User: The target is a macrophage migration inhibitory factor homolog from Pentapetalae.

Target sequence: MPCLYISTNINLDGVNIDPIFSQATTAVSTIIGKPEKFVMVILKGSVPISFEGNKEPAAYAEIVSMGGINSEVKRKLINTLGTILQSNLSIPRTRFFLKVFDTTVFRTKSKM

Starting antibody, with each chain numbered sequentially: VH: QVQLQQSRAELARPGASVKMSCKASGYTARGAQIQWVKQRPGQALEWIGYINPSKGKTKNNQKFKDKATLTADKSSSTAYMQLSSLTSDDSAVYYCAREVAIEMYWGQGTTLTVSS VL: DIVLTQSPAILSVTPGDSVSLSCRASQSIEDLLHWYQQRSHESPRLLITYAIDLQSGIPSRFSGNGSGTDFTLNINSVETEDFGMYFCQQVYSYPYTFGGGTKLEIK

Backbone model:
């Protein structure tokens, strides 16, 4: 099950966050190739963030997925999620960081 | 899905002001930023700035900071751009645009003609 | 401000030709470059995002490559509907900027 965890210094009070959840869920589902019902999205606002010696709008995200990860998928994830955050929260693309965890690395050599 | 409808063409005299609109249709128009772009005949596109209607947050290209004022009405899903102290250099087509996920939606453009 | 320099300014071709349009940035913009087509009296149409990602509904004869400072839009076997202006846009940092455009015209 893919889980997307987003932290931002944007204050989300009065912001309509439903478009962020729906757009992010669809993006993760489409890019990773997992049904939307298995996608979790967590969004935390008002998280103190310092980058480049300032507190301008920024976001950090992690995505954990069992399978469906390769270099093209990672590129599409950062670009698509970055656009979602830029259009909805006005976070510059250069101030968004994404870390991707692929848990399939722990597979055993067991026969099926 | 999202469609952007811009206001009708404007004819103005030097020194006047005009206010043009960009109405988003589609239920999810609230919250996403609306960008504004200028194009003079036969010239490149120029980015004017954006407005995020959720909190009225704006960012203007410094070139336009004294020319263009961006506002929005959340209840009508309408973004506005006011151009002040008009000159012939302001004669152009003005577009609004927004990104939704990996798609870009453009308005049809509003033509402004500034003439004596 | 990041300057995008497009070349050539005008490209005259016969339908069926294959062409490459250049966009060069004054500093690295990673892959944060979009390509647009604009036909006469129309709004811009997004073709390519992030240097290489072909938009839904855009014919596969269009493709993009490049990163950093040098980017290329390729049109394989130009069709009559492809004539018009082509612009690149950087979305790396504010203010966003556009290239001066390449006019693709019939020879």
């Amino acid at each position: 099950m893919p889980c997307l965890y987003i932290s931002t210094n944007i204050n989300l009070d009065g912001v309509n966050i439903d478009p962020i959840f729906s757009q992010a869920t669809t993006a993760v589902s489409t890019i990773i190739g997992k049904p939307e019902k298995f996608v979790m999205v967590i969004l935390k606002g008002s998280v103190p963030i310092s980058f480049e010696g300032n507190k301008e709008p920024a976001a950090y995200a992690e995505i954990v997925s069992m399978g469906g990860i390769n270099s093209e998928v990672k590129r599409k994830l950062i670009n698509t999620l970055g656009t979602i955050l830029q259009s909805n929260l006005s976070i510059p693309r250069t101030r968004f960081f994404l870390k991707v965890f692929d848990t399939t690395v722990f597979r055993t050599k067991s026969k099926m | 899905q999202v469609q952007l409808q811009q206001s009708r063409a404007e004819l103005a005299r030097p020194g006047a002001s005009v206010k043009m609109s960009c109405k988003a249709s589609g239920y999810t128009a609230r919250g996403a930023q609306i960008q504004w772009v200028k194009q003079r005949p036969g010239q490149a596109l120029e980015w004017i700035g954006y407005i995020n209607p959720s909190k009225g947050k704006t960012k203007n290209n410094q070139k336009f900071k004294d020319k263009a004022t961006l506002t929005a009405d959340k209840s009508s899903s309408t973004a506005y751009m006011q151009l002040s102290s008009l000159t012939s250099d302001d004669s152009a087509v003005y577009y609004c645009a927004r990104e939704v996920a990996i798609e870009m939606y453009w308005g049809q453009g509003t033509t402004l003609t500034v003439s004596s | 401000d990041i300057v995008l320099t497009q070349s050539p300014a005008i490209l005259s071709v016969t339908p069926g030709d294959s062409v490459s349009l250049s966009c060069r940035a004054s500093q690295s913009i990673e892959d944060l470059l979009h390509w647009y087509q604009q036909r006469s009296h129309e709004s811009p149409r997004l073709l390519i995002t992030y240097a290489i990602d072909l938009q839904s509904g855009i014919p596969s004869r269009f493709s993009g490559n490049g990163s950093g400072t040098d980017f290329t839009l390729n049109i394989n076997s130009v069709e009559t509907e492809d004539f018009g202006m082509y612009f690149c846009q950087q979305v790396y940092s504010y203010p966003y900027t556009f290239g001066g455009g390449t006019k693709l015209e019939i020879k």

Expert: All structures and binding changes here are computed predictions, not laboratory measurements.

User: What does asparagine in place of heavy Gln33, in CDR-H1, do?

Expert: It is predicted to be harmful. The swap shortens an amide side chain, but neither version has a reliable modelled placement on the target, so contacts cannot explain the drop. The starting antibody remains the baseline.

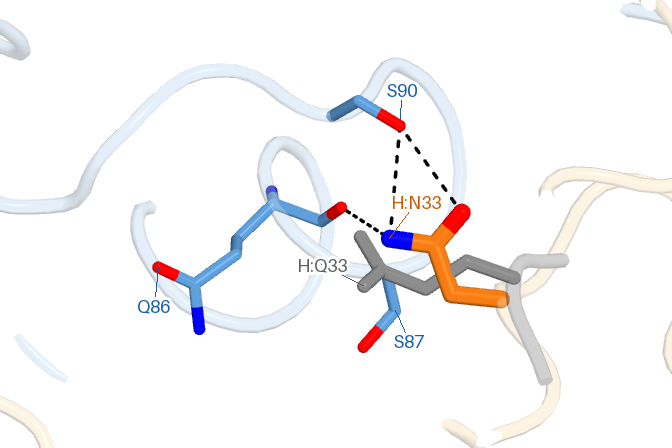
Asparagine in place of heavy Gln33 near target Gln86, Ser87 and Ser90, with the old side chain gray, the new orange and target residues blue. In every panel, a dashed line is a polar contact in that particular model; the text counts only contacts that most of the models share.

User: And tryptophan in place of heavy Ile102, in CDR-H3?

Expert: This design ranks lower. Tryptophan adds considerable bulk, though with the docking uncertain before and after, crowding is only a guess.

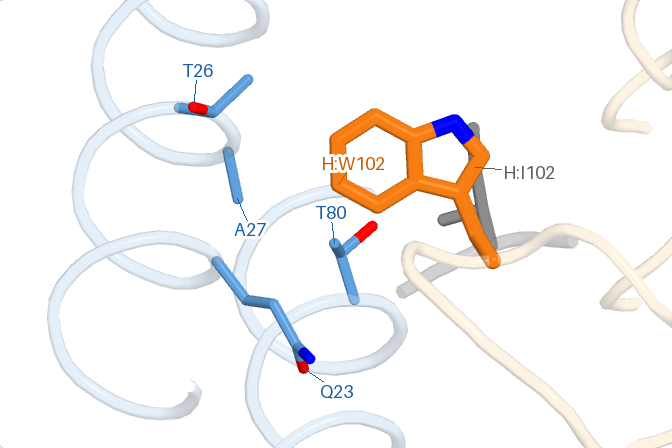
Tryptophan in place of heavy Ile102, with target Gln23, Thr26, Ala27 and Thr80.

User: What about tyrosine in place of heavy Gln33?

Expert: It is a poorer predicted binder than the baseline. A large ring replaces a flexible amide, and the antibody still finds no convincing position.

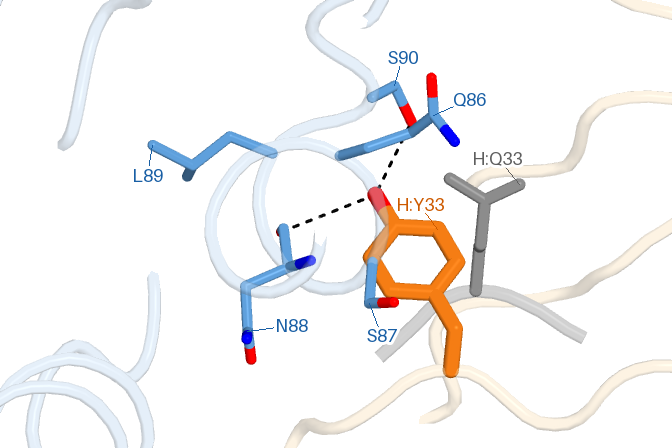
Tyrosine in place of heavy Gln33, with target Gln86 through Ser90.

User: How does arginine in place of heavy Tyr50, in CDR-H2, fare?

Expert: It scores below the baseline. The swap trades an aromatic face for a positive charge, but there are no dependable contacts to compare.

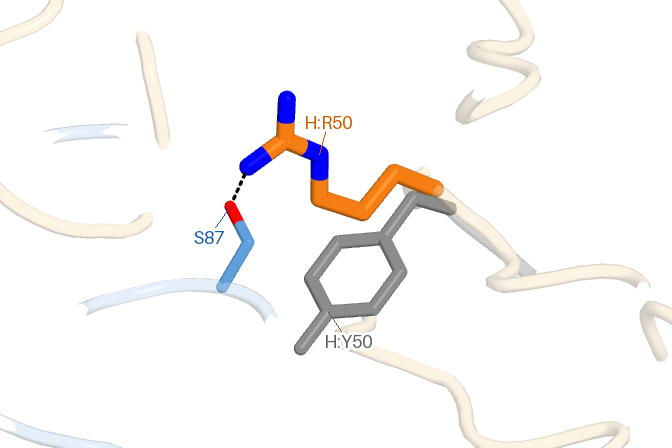
Arginine in place of heavy Tyr50 near target Ser87, with the old binder overlaid on the new pose.

User: And proline in place of light Tyr96, in CDR-L3?

Expert: That is predicted to diminish binding. Proline removes the aromatic ring and hydroxyl and constrains the backbone. With both poses unresolved, it is unclear which matters.

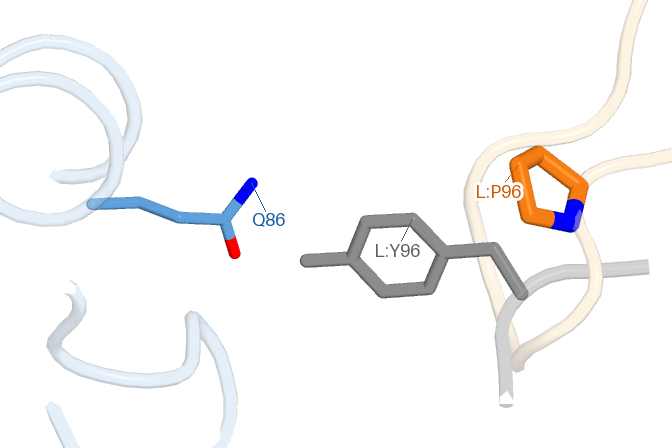
Proline in place of light Tyr96, with target Gln86.

User: What happens with phenylalanine in place of heavy Tyr50?

Expert: It is predicted to be harmless, ranking about level. The baseline's placement is uncertain, whereas this design sets the phenylalanine against target Ser90. The hydroxyl seems dispensable, but without a clear gain the baseline stays.

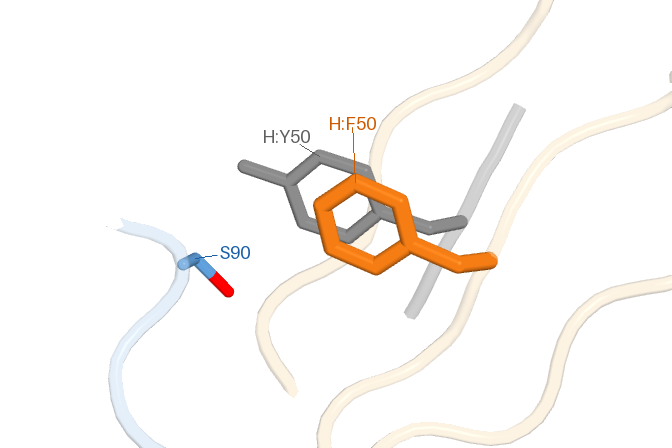
Phenylalanine in place of heavy Tyr50, with target Ser90.

User: What about leucine in place of light Tyr92, in CDR-L3?

Expert: The design ranks lower. Leucine is hydrophobic but lacks tyrosine's broad, flat face. Neither version docks convincingly, so the cause remains open.

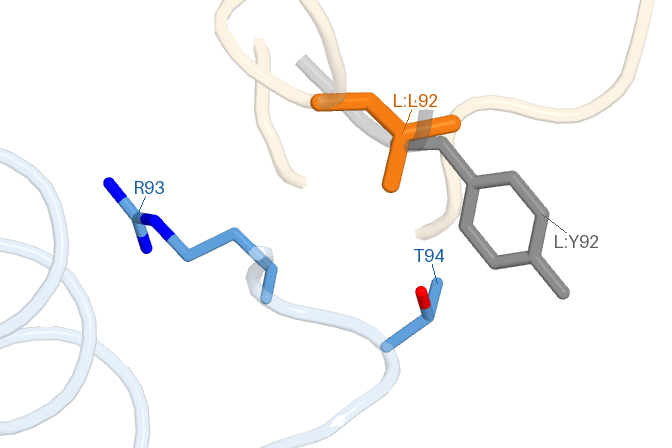
Leucine in place of light Tyr92, with target Arg93 and Thr94.

User: And phenylalanine in place of heavy Gln33?

Expert: It is predicted to be harmful, again without a trustworthy pose. A shorter amide and two aromatics all trail glutamine, suggesting that its length and polarity both count.

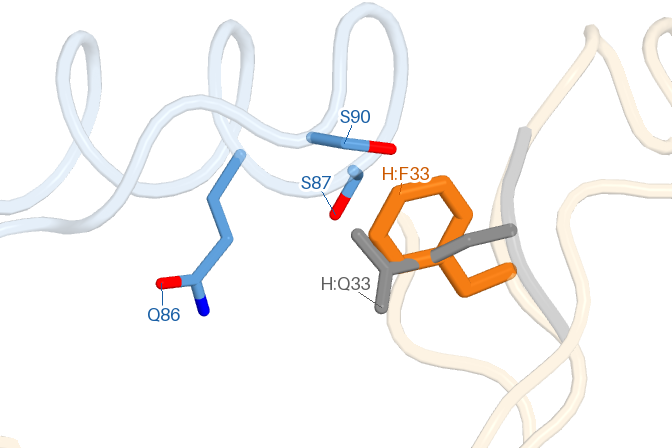
Phenylalanine in place of heavy Gln33, with target Gln86, Ser87 and Ser90.

User: How about valine in place of heavy Ile102?

Expert: This is a better predicted binder and becomes the baseline. Where the isoleucine version has no settled position, valine rests against Thr80 on a target helix. Given the tryptophan result, this spot probably suits a compact hydrophobic group.

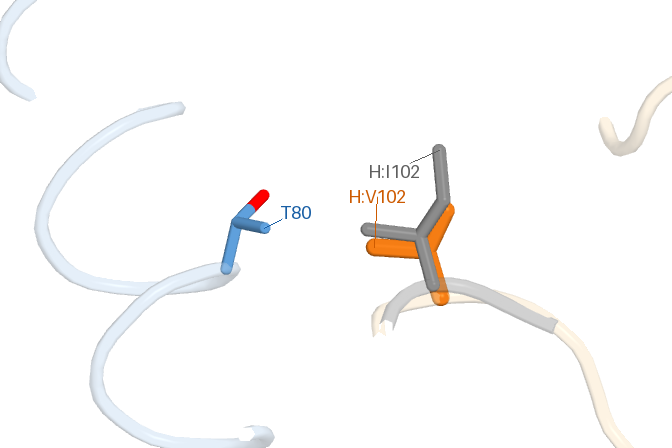
Valine in place of heavy Ile102, with target Thr80.

User: What does leucine in place of heavy Tyr50 do?

Expert: It scores far below the new baseline. There, the tyrosine lies against target Ser90, while with leucine the whole pose becomes uncertain. Since phenylalanine is tolerated and arginine is not, the aromatic ring looks like the useful feature.

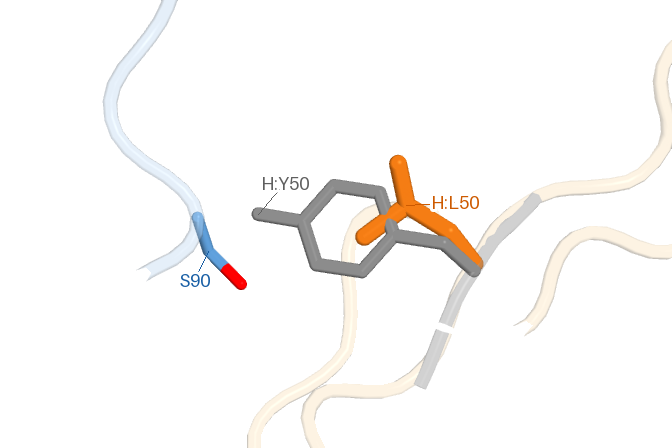
Leucine in place of heavy Tyr50 near target Ser90, with the variant overlaid on the baseline's pose.

User: And tyrosine in place of light Asp53, in CDR-L2?

Expert: It is predicted to diminish binding sharply. The aspartate forms a salt bridge with target Arg75, despite the like-charged target Glu72 nearby. Neutral tyrosine cannot form that bridge, and the design no longer docks reliably. The attraction seems to outweigh the repulsion, although added bulk may also hurt.

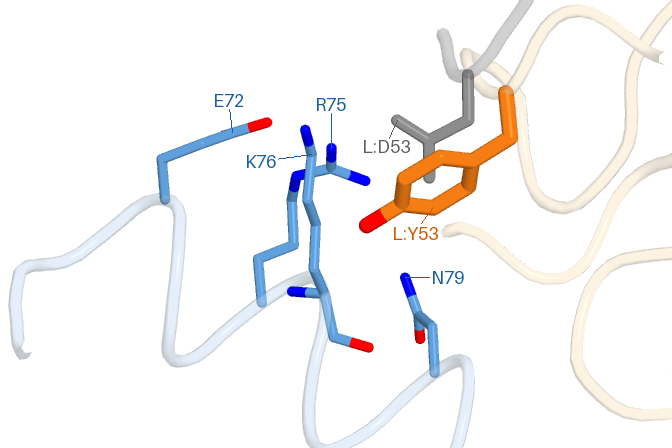
Tyrosine in place of light Asp53 near target Glu72, Arg75, Lys76 and Asn79, with the variant overlaid on the baseline's pose.

User: What about glutamine in place of heavy Ser54, in CDR-H2?

Expert: It is predicted to be helpful and is carried forward. Serine only grazes Val15 in a target loop. Glutamine packs against it and hydrogen-bonds to the backbone of target Asn16, so extra reach plausibly pays. Elsewhere, target Arg93 gains a salt bridge with heavy Glu99 and packing from light Val91.

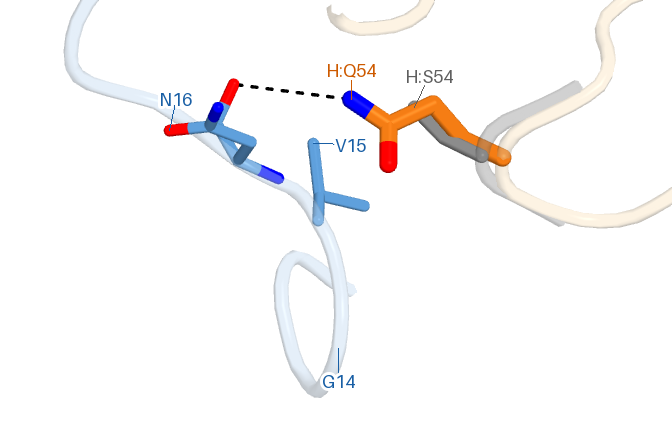
Glutamine in place of heavy Ser54, with target Gly14, Val15 and Asn16.

User: How does proline in place of heavy Ala32, in CDR-H1, fare?

Expert: It ranks lower, and the baseline stands. Alanine just brushes target Ser87, while proline presses against both Ser87 and Asn88. Light Asp31 gains a salt bridge with target Arg75, but heavy Glu99 and light Val91 lose their contacts with target Arg93. The rigid ring may shift the fit, so more local packing need not mean a better design.

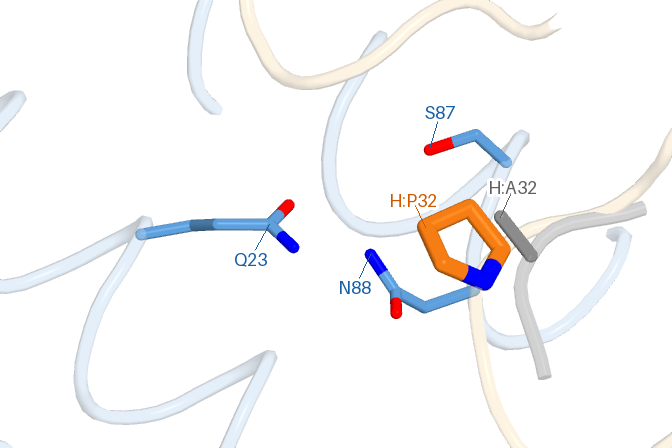
Proline in place of heavy Ala32, with target Gln23, Ser87 and Asn88.

User: And asparagine in place of heavy Glu99, in CDR-H3?

Expert: That is predicted to boost binding, making it the baseline. Like glutamate, asparagine packs on target Thr83 and hydrogen-bonds through its backbone to target Ser87. The salt bridge to target Arg93 disappears, as does light Val91's packing there. These losses do not explain the gain, though a neutral amide may cost less to shield from water than a charge.

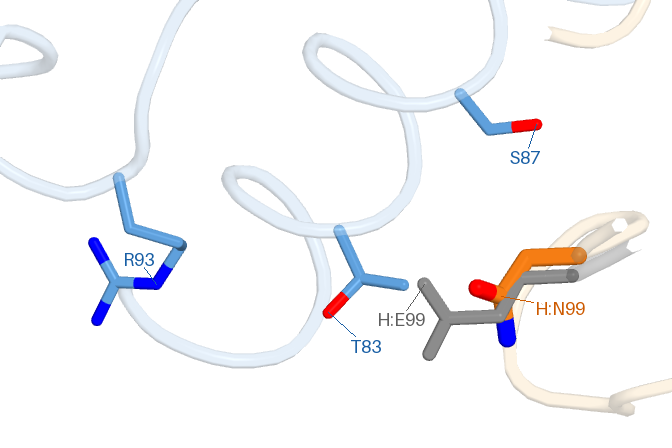
Asparagine in place of heavy Glu99, with target Thr83, Ser87 and Arg93.

User: What happens with leucine in place of heavy Lys55, in CDR-H2?

Expert: It scores above the baseline and replaces it. Lysine hydrogen-bonds to the backbone of target Asn11 and Asp13 and leans on Val15. Leucine instead meets target Ile10 and Leu89, a hydrophobic pair that probably suits it well.

The fit shifts elsewhere too. Heavy Ala32 now packs on target Asn88, and the backbone of heavy Ala101 bonds to target Gln23. Heavy Gln54 loses its packing on target Val15, and heavy Asn99 lets go of target Thr83 and Ser87.

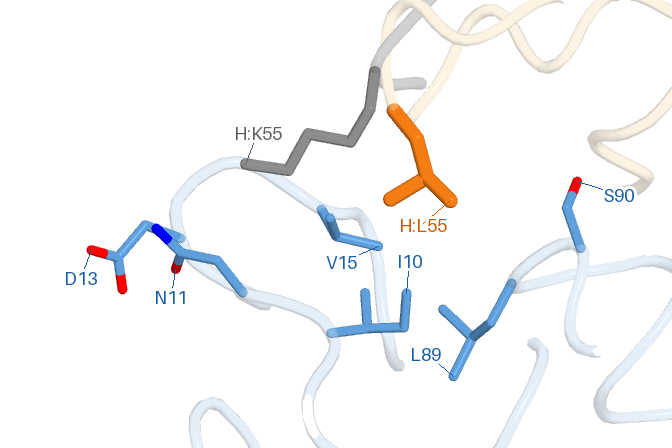
Leucine in place of heavy Lys55, with target Ile10, Asn11, Asp13, Val15, Leu89 and Ser90.

User: And asparagine in place of heavy Leu55?

Expert: It is a poorer predicted binder, so leucine stays. Asparagine is similar in size but polar, and it only skims target Ile10 where leucine packs on both Ile10 and Leu89. Heavy Gln54, heavy Lys57 and light Tyr94 gain packing on target Val15, Pro57 and Pro92 respectively, without making up the difference. That supports a hydrophobic role for this position.

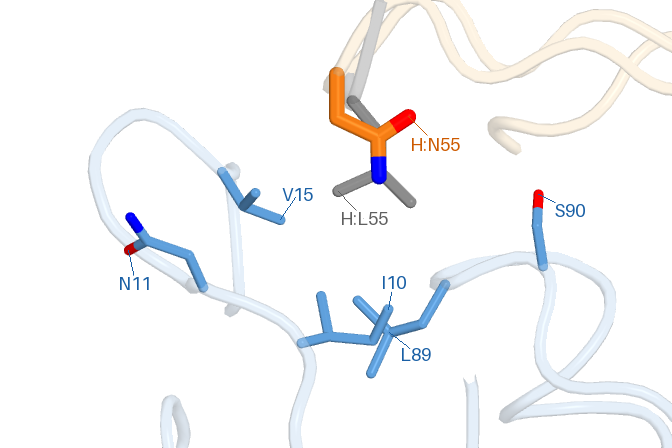
Asparagine in place of heavy Leu55, with target Ile10, Asn11, Val15, Leu89 and Ser90.

User: What about glutamine in place of light Tyr94, in CDR-L3?

Expert: It is predicted to be harmless, with no clear gain, and is not kept. Tyrosine makes only glancing contact with target Gln86, Ser90 and Pro92, and glutamine makes none consistently. There seems to be little here to lose.

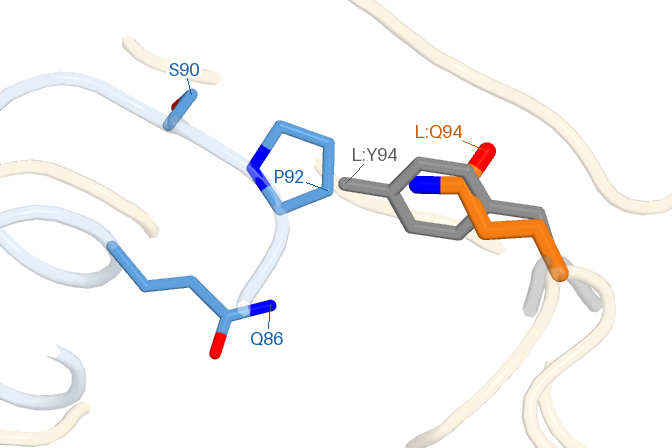
Glutamine in place of light Tyr94, with target Gln86, Ser90 and Pro92.

User: And tryptophan in place of light Tyr92?

Expert: It ranks about level, leaving the baseline unchanged. Both rings lie against target Thr94. Together with leucine's lower rank in the starting antibody, this suggests that an aromatic face helps while extra size adds little.

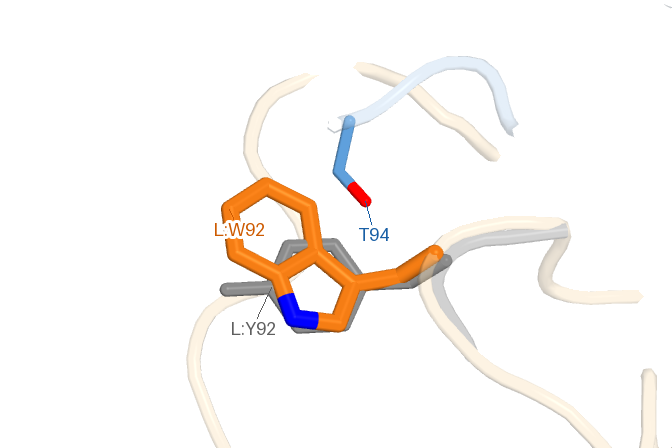
Tryptophan in place of light Tyr92, with target Thr94.

User: Which design is best overall?

Expert: The one combining heavy Gln54, Leu55, Asn99 and Val102. It ranks far higher than the starting antibody and has a confidently predicted interface.

Its sequence is: VH: QVQLQQSRAELARPGASVKMSCKASGYTARGAQIQWVKQRPGQALEWIGYINPQLGKTKNNQKFKDKATLTADKSSSTAYMQLSSLTSDDSAVYYCARNVAVEMYWGQGTTLTVSS VL: DIVLTQSPAILSVTPGDSVSLSCRASQSIEDLLHWYQQRSHESPRLLITYAIDLQSGIPSRFSGNGSGTDFTLNINSVETEDFGMYFCQQVYSYPYTFGGGTKLEIK

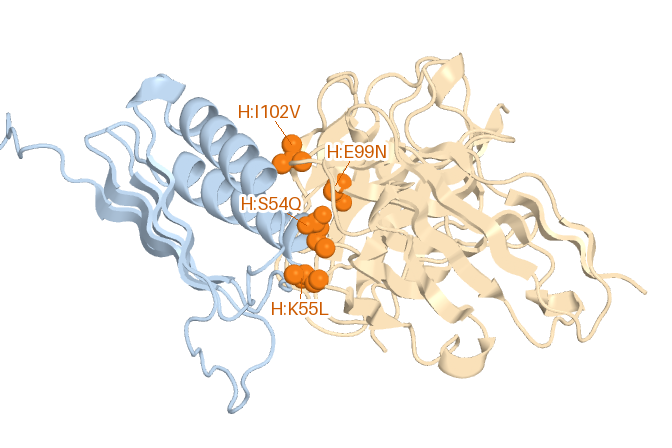
The whole final complex, with the target pale blue, the binder pale orange and side chains that differ from the start as orange spheres.

User: What does this target want from a binder?

Expert: The predictions favor a heavy chain gathered around target Ser87 through Ser90. Heavy Gln33 hydrogen-bonds to Ser87 and Ser90, heavy Asn52 bonds to Asn88 and Ser90, and an aromatic at heavy 50 covers Ser90. Around that core, they favor a long polar side chain at heavy 54 for target Asn16's backbone, a hydrophobic one at heavy 55 for target Ile10 and Leu89, a neutral amide at heavy 99 and compact valine at heavy 102 for target Thr80.

On the light chain, they favor an acid at 53 for target Arg75, an aromatic at 92 for target Thr94 and tyrosine at 96, which hydrogen-bonds to target Gln86. Light Leu32 and Tyr50 pack on target Arg93, and that tyrosine also bonds to target Thr83 and Arg93, though neither position is tested by a swap.

The predictions argue against proline at heavy 32 or light 96, aromatics or a shorter amide at heavy 33, bulk at heavy 102 and polar residues at heavy 55. The largest predicted losses come from giving up the ring at heavy 50 or the acid at light 53.